# A minibinder for a Butyrivibrio phage ABA sandwich domain-containing protein

Target: MEILESKEQKLFARNLICVGIDRCENGDFCGRIWEPYDDQPFEFTGINDMVIHMDDLYDEWNYPQRALNERSFLRTHESTRTNIIRDDGFVEKIDRLQKMRGEIGTFIVQVKFRQHATWQGVVVWAEENKRGNFRSAMELVHLIDHAISKGLLIK

Starting binder: MTLREFLKEMERLLKEEGLSEEEGDRFFLEFLRELRDEYSKYGKPSLEDVSREILRDFVKEMKKRFLR

Every structure and binding outcome here is a computational prediction, not a measurement.

## Helix 1 and its neighbours

Q: Do serine, tyrosine, threonine and isoleucine in place of the binder's Arg4, Leu7, Glu11 and Phe28, respectively, improve complementarity?

A: No, predicted binding is far worse, with no reliable pose. Originally, Arg4 pairs with target Asp145, while the others cover target Met138, Val141 and His142. Any of these mutations could be responsible.

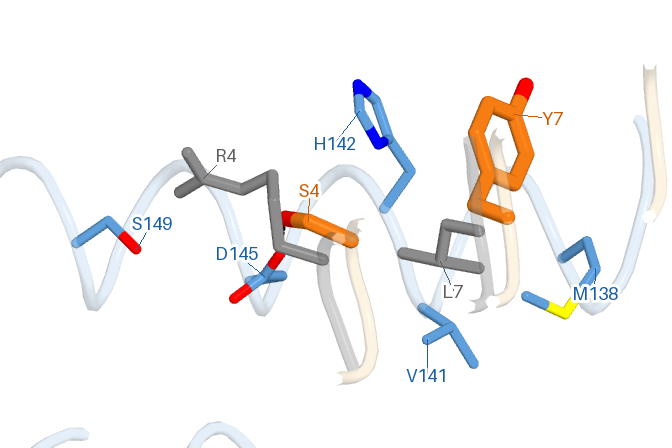
Tyr7 and Ser4 near target Val141, His142 and Asp145, with old side chains gray, new ones orange and target residues blue. In every panel, a dashed line is a polar contact in that particular model; the discussion ignores those that don't recur across predictions.

Q: How do lysines in place of Arg4 and Phe28, with leucine in place of Phe66, change affinity?

A: Predicted affinity falls sharply, and the pose becomes uncertain. Phe28 normally rests on target Ala137, Met138 and Val141, a greasy patch that probably resists a charge. Phe66 has no steady contact to lose.

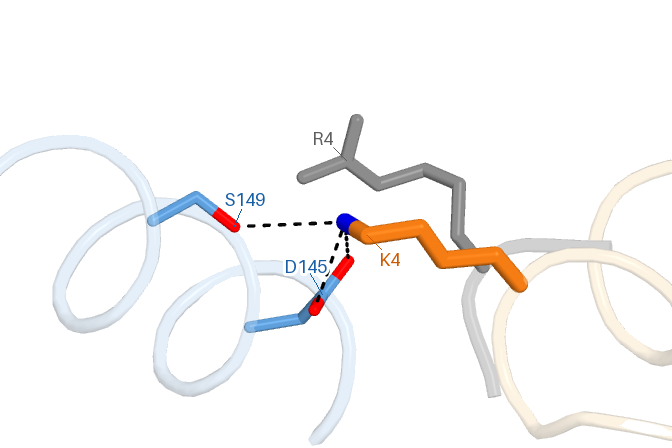
Lys4 near target Asp145 and Ser149.

Q: How do lysine, tryptophan and valine in place of Arg4, Arg26 and Leu67 alter recognition?

A: Predicted recognition is about the same, so the starting binder remains the working design. Lys4 preserves the salt bridge to target Asp145 and hydrogen bond to Ser149, making it an unlikely cause of the previous collapse. Trp26, like arginine, touches target Ala117.

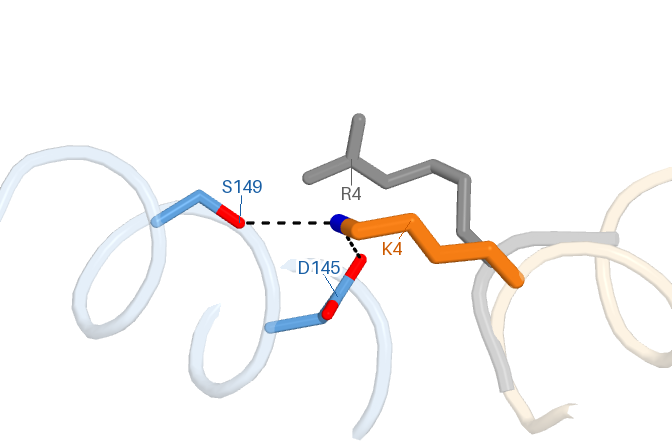
Lys4 beside target Asp145 and Ser149.

## Along helix 2

Q: How does a mutant with lysine, aspartate, tyrosine and lysine in place of Arg4, Glu11, Arg36 and Tyr39 fare?

A: It fares better in the prediction, and all four mutations enter the working design. Asp11 adds a hydrogen bond to target His142. Tyr36 trades a salt bridge with target Asp56 for packing on Asp49, still touching Ile52. Lys4 keeps its partners and Lys39 finds no steady one. The credit cannot be divided.

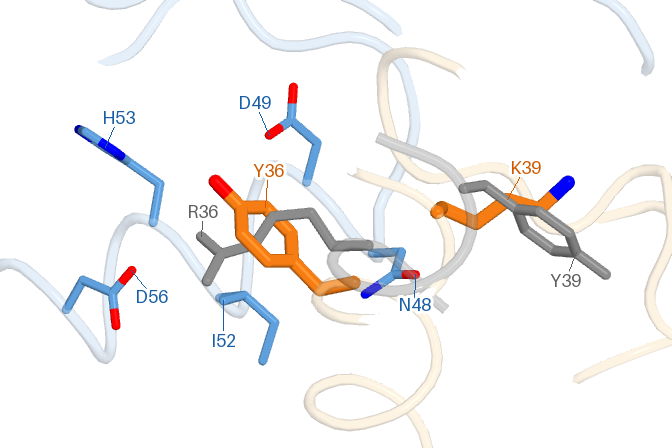
Tyr36 and Lys39 near target Asp49, Ile52 and Asp56.

Q: Is putting aspartate, lysine, methionine and valine in place of Glu21, Glu22, Asp25 and Phe28 a neutral change?

A: No, it is predicted to be very detrimental, leaving no dependable pose. Asp25 accepts backbone hydrogen bonds from target Trp119, Ala137 and Met138, a role methionine suits poorly. Valine probably also underfills Phe28's patch.

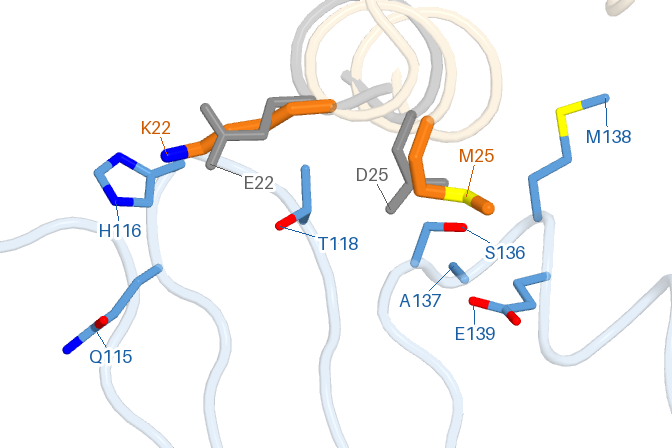
Met25 and Lys22, overlaid on the earlier pose, near target His116, Thr118 and Ala137.

Q: Do methionine, valine and glutamine in place of Leu29, Leu47 and Glu53 improve complementarity?

A: No, modelled binding worsens. Met29 keeps leucine's contacts with target Trp119 and Ala137 and adds Val51 and Asp55, while Val47 reaches target Ile47. However, binder Asp25 loses backbone bonds to Trp119 and Ala137, gaining one to Ser136. The contacts leave the cause unclear.

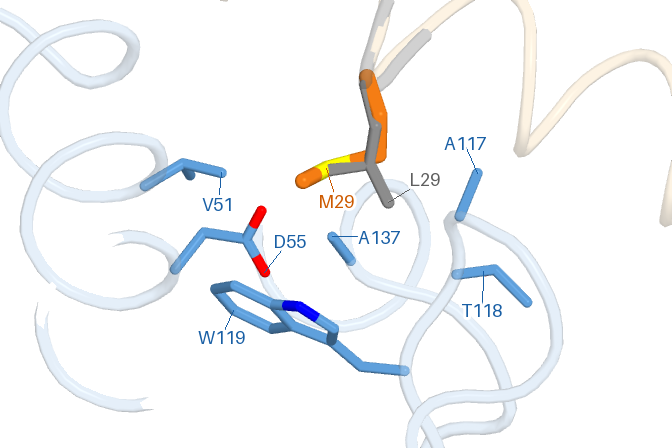
Met29 among target Val51, Asp55, Trp119 and Ala137.

## The N-terminus and the helical face

Q: How do tyrosine, threonine and tyrosine in place of Thr2, Glu22 and Lys44 change affinity?

A: They lower predicted affinity. Tyr2 extends from target Gly27 to Asn26, and Thr22 stays against His116. But Tyr44 gives up lysine's contact with target Thr45, and binder Leu3 leaves target Val141, perhaps outweighing the addition.

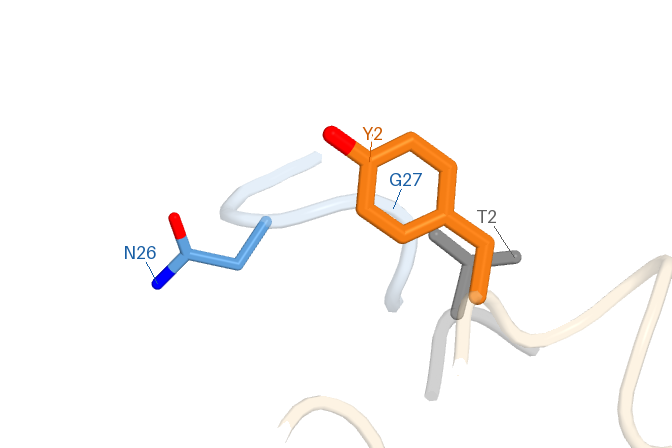
Tyr2 beside target Asn26 and Gly27.

Q: How do tryptophans in place of Leu3 and Phe28, with aspartate in place of Tyr36, alter recognition?

A: Predicted recognition worsens greatly, with no convincing pose. Leu3 nestles among target Phe29, Ile47 and Val141, so tryptophan may crowd this site, as it may Phe28's. Asp36 would also put negative charge near target Asp49.

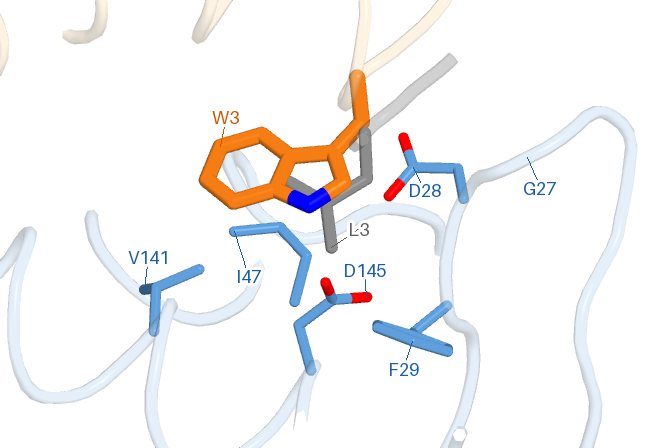
Trp3 near target Phe29, Ile47 and Val141.

Q: How does a mutant with isoleucine, glutamate, valine and arginine in place of Leu32, Arg33, Leu35 and Lys44 fare?

A: Far worse, the prediction says. Arg33's salt bridges with target Asp55 and Asp56 give way to likely repulsion between Glu33 and Asp55. Ile32 keeps leucine's packing but loses a backbone bond to target Asn48, which Val35 only grazes. Arg44 loses target Thr45.

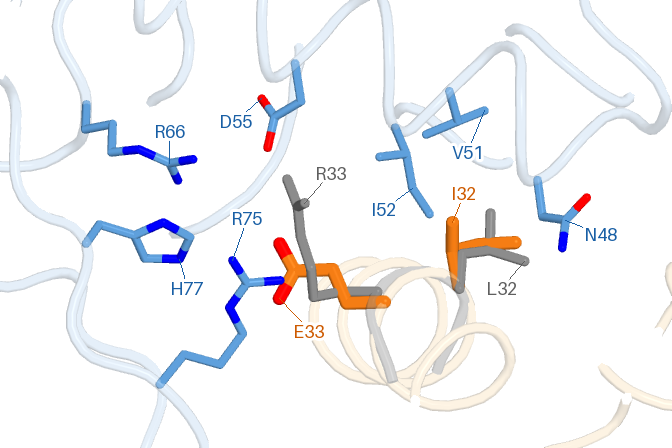
Glu33 and Ile32 near target Asn48, Ile52 and Asp55.

Q: Is putting arginine, glutamine and tyrosine in place of Asp11, Glu21 and Leu32 neutral?

A: No, it is detrimental to predicted binding. Arg11 loses aspartate's hydrogen bond to target His142 and its packing on Met138. Gln21 removes a like charge near target Glu139, and Tyr32 reaches Ile47 but drops the Asn48 backbone bond. Any benefits apparently fall short.

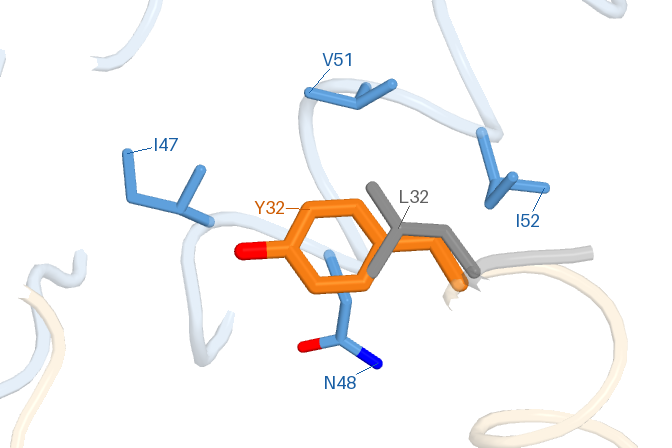
Tyr32 among target Ile47, Asn48, Val51 and Ile52.

Q: Do isoleucine, leucine and proline in place of Leu3, Glu22 and Leu47 improve complementarity?

A: No, computed binding is much worse, and no clear pose emerges. Leu3 packs closely and bonds backbone to backbone with target Gly27, so different branching may fit badly. Glu22 touches target His116 and Leu47 merely brushes Asp28, though proline could distort the binder's loop.

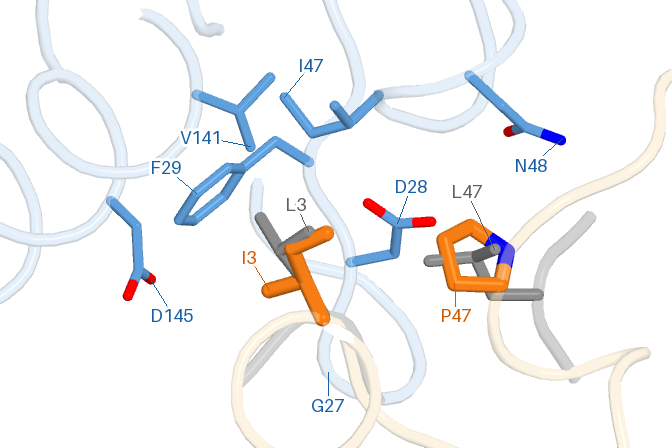
Ile3 and Pro47 near target Gly27, Asp28, Phe29 and Ile47.

## Helix 2 and the following loop

Q: How do tryptophan, methionine and alanine in place of Arg26, Leu29 and Glu38 change affinity?

A: They raise predicted affinity, and all three join the working design. Trp26 stays on target Ala117, while Met29 leaves Ala137, keeps Trp119 and gains Val51, Asp55 and Thr118. Ala38 has no steady contact, but neighbouring Lys39 now hydrogen-bonds to target Thr45. Trp26 and Met29 appeared earlier without a gain, so context seems to matter.

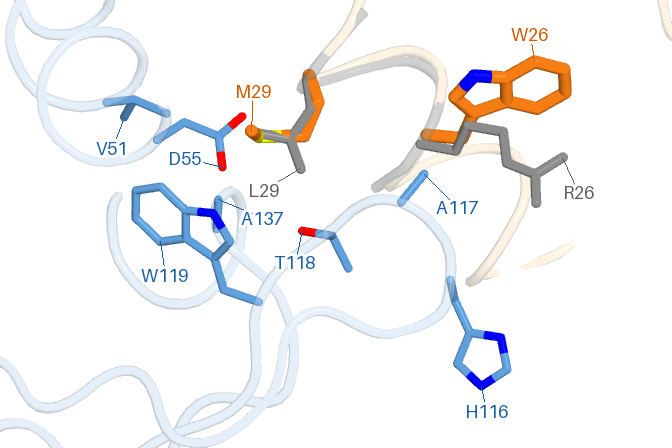
Met29 and Trp26 near target Val51, Ala117, Thr118 and Trp119.

Q: How do glycine, alanine and glutamine in place of Pro45, Glu48 and Ile54 alter recognition?

A: Predicted recognition barely changes, and the working design stands. Ala48 loses glutamate's hydrogen bond to target Asn26, while Gly45 gains a backbone bond to target Asn48, possibly compensating. Gln54 stays off the interface.

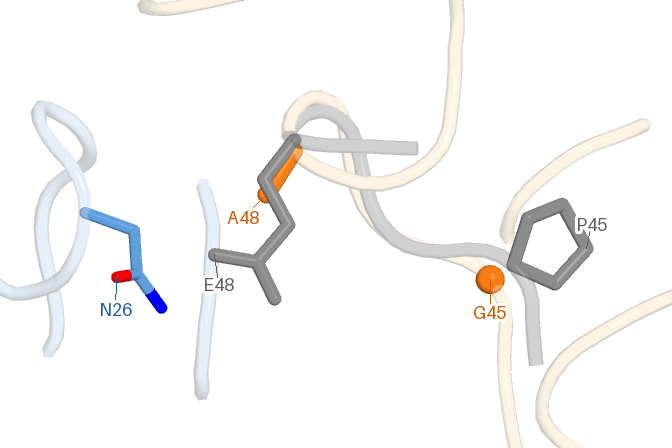
Ala48 and Gly45, with target Asn26.

Q: How does a mutant with leucine, alanine, histidine and aspartate in place of Phe28, Leu32, Tyr36 and Lys39 fare?

A: It is predicted to fare far worse. Leu28 retains only target Met138, and Ala32 loses Val51, thinning the hydrophobic contact. His36 hydrogen-bonds to target Asp49, but Asp39 forfeits lysine's salt bridge there and its bonds to Thr45.

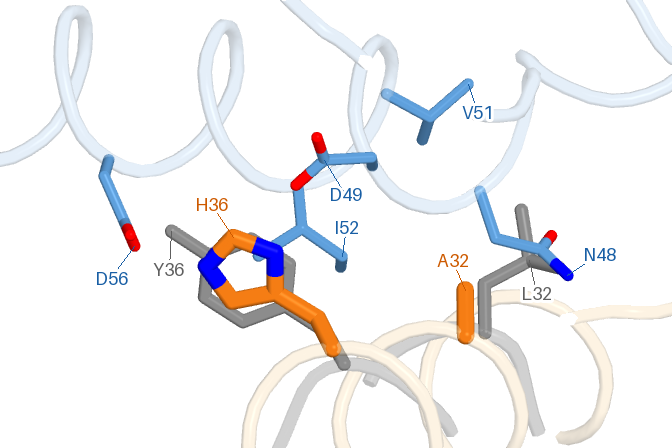
His36 and Ala32 near target Asp49, Val51 and Ile52.

Q: Is putting asparagine, serine and phenylalanine in place of Phe28, Met29 and Arg33 neutral?

A: No, predicted binding suffers badly, without a trustworthy pose. Small polar residues replace the packing against target Val141 and Trp119, and phenylalanine cannot form salt bridges with Asp55 and Asp56. Each loss plausibly contributes.

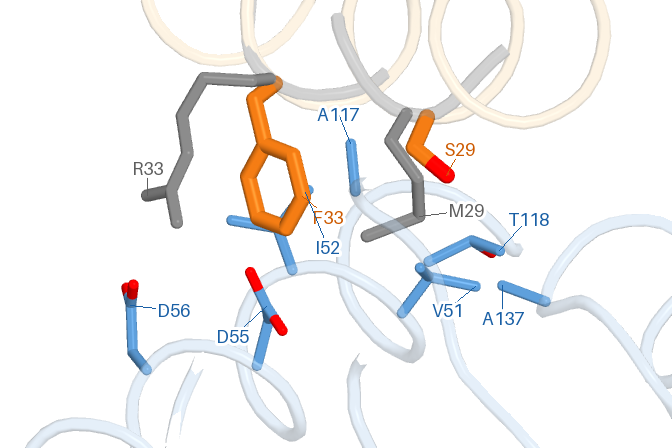
Ser29 and Phe33, overlaid on the earlier pose, near target Val51, Asp55 and Asp56.

Q: Do threonine, valine, alanine and phenylalanine in place of Ser20, Leu47, Glu48 and Arg52 improve complementarity?

A: No, modelled binding is essentially unchanged, so none is kept. Val47 gains target Ile47, while Ala48 loses the bond to target Asn26 and binder Lys39 releases target Thr45. Thr20 and Phe52 make no steady contact.

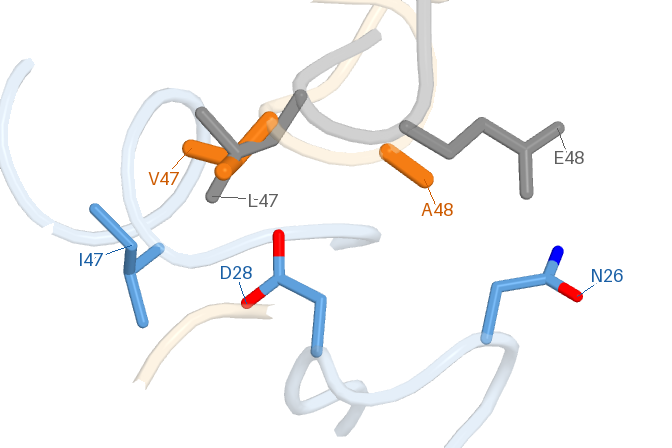
Val47 and Ala48 near target Asn26, Asp28 and Ile47.

## What the target wants

The best design carries Lys4, Asp11, Trp26, Met29, Tyr36, Ala38 and Lys39, and is predicted to bind far better than the start: MTLKEFLKEMDRLLKEEGLSEEEGDWFFMEFLRELYDAKSKYGKPSLEDVSREILRDFVKEMKKRFLR

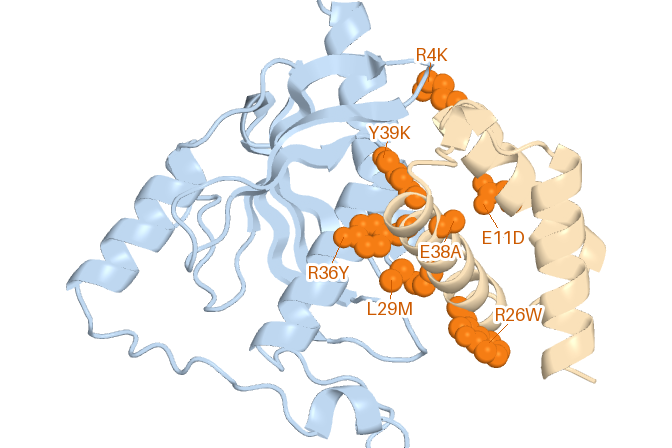
The final complex, with target pale blue, binder pale orange and mutated side chains as orange spheres.

The predictions favor a hydrophobic centre: binder Leu3 against target Phe29 and Ile47, Phe28 over Ala137, Met138 and Val141, Met29 beside Trp119, and Leu32 and Tyr36 on Ile52.

Around it, they favor positive side chains at binder positions 4, 33 and 39, facing target Asp145, Asp55 and Asp56, and Asp49, respectively. Short hydrogen-bond acceptors suit positions 11 and 25, facing target His142 and Ser136. Binder Glu48 appears dispensable.

They argue against acidic residues at 33, 36 or 39, and against resizing or reshaping Leu3, Phe28 or Leu32. Every mutant replacing Phe28 does far worse in the predictions, although each carries other mutations too.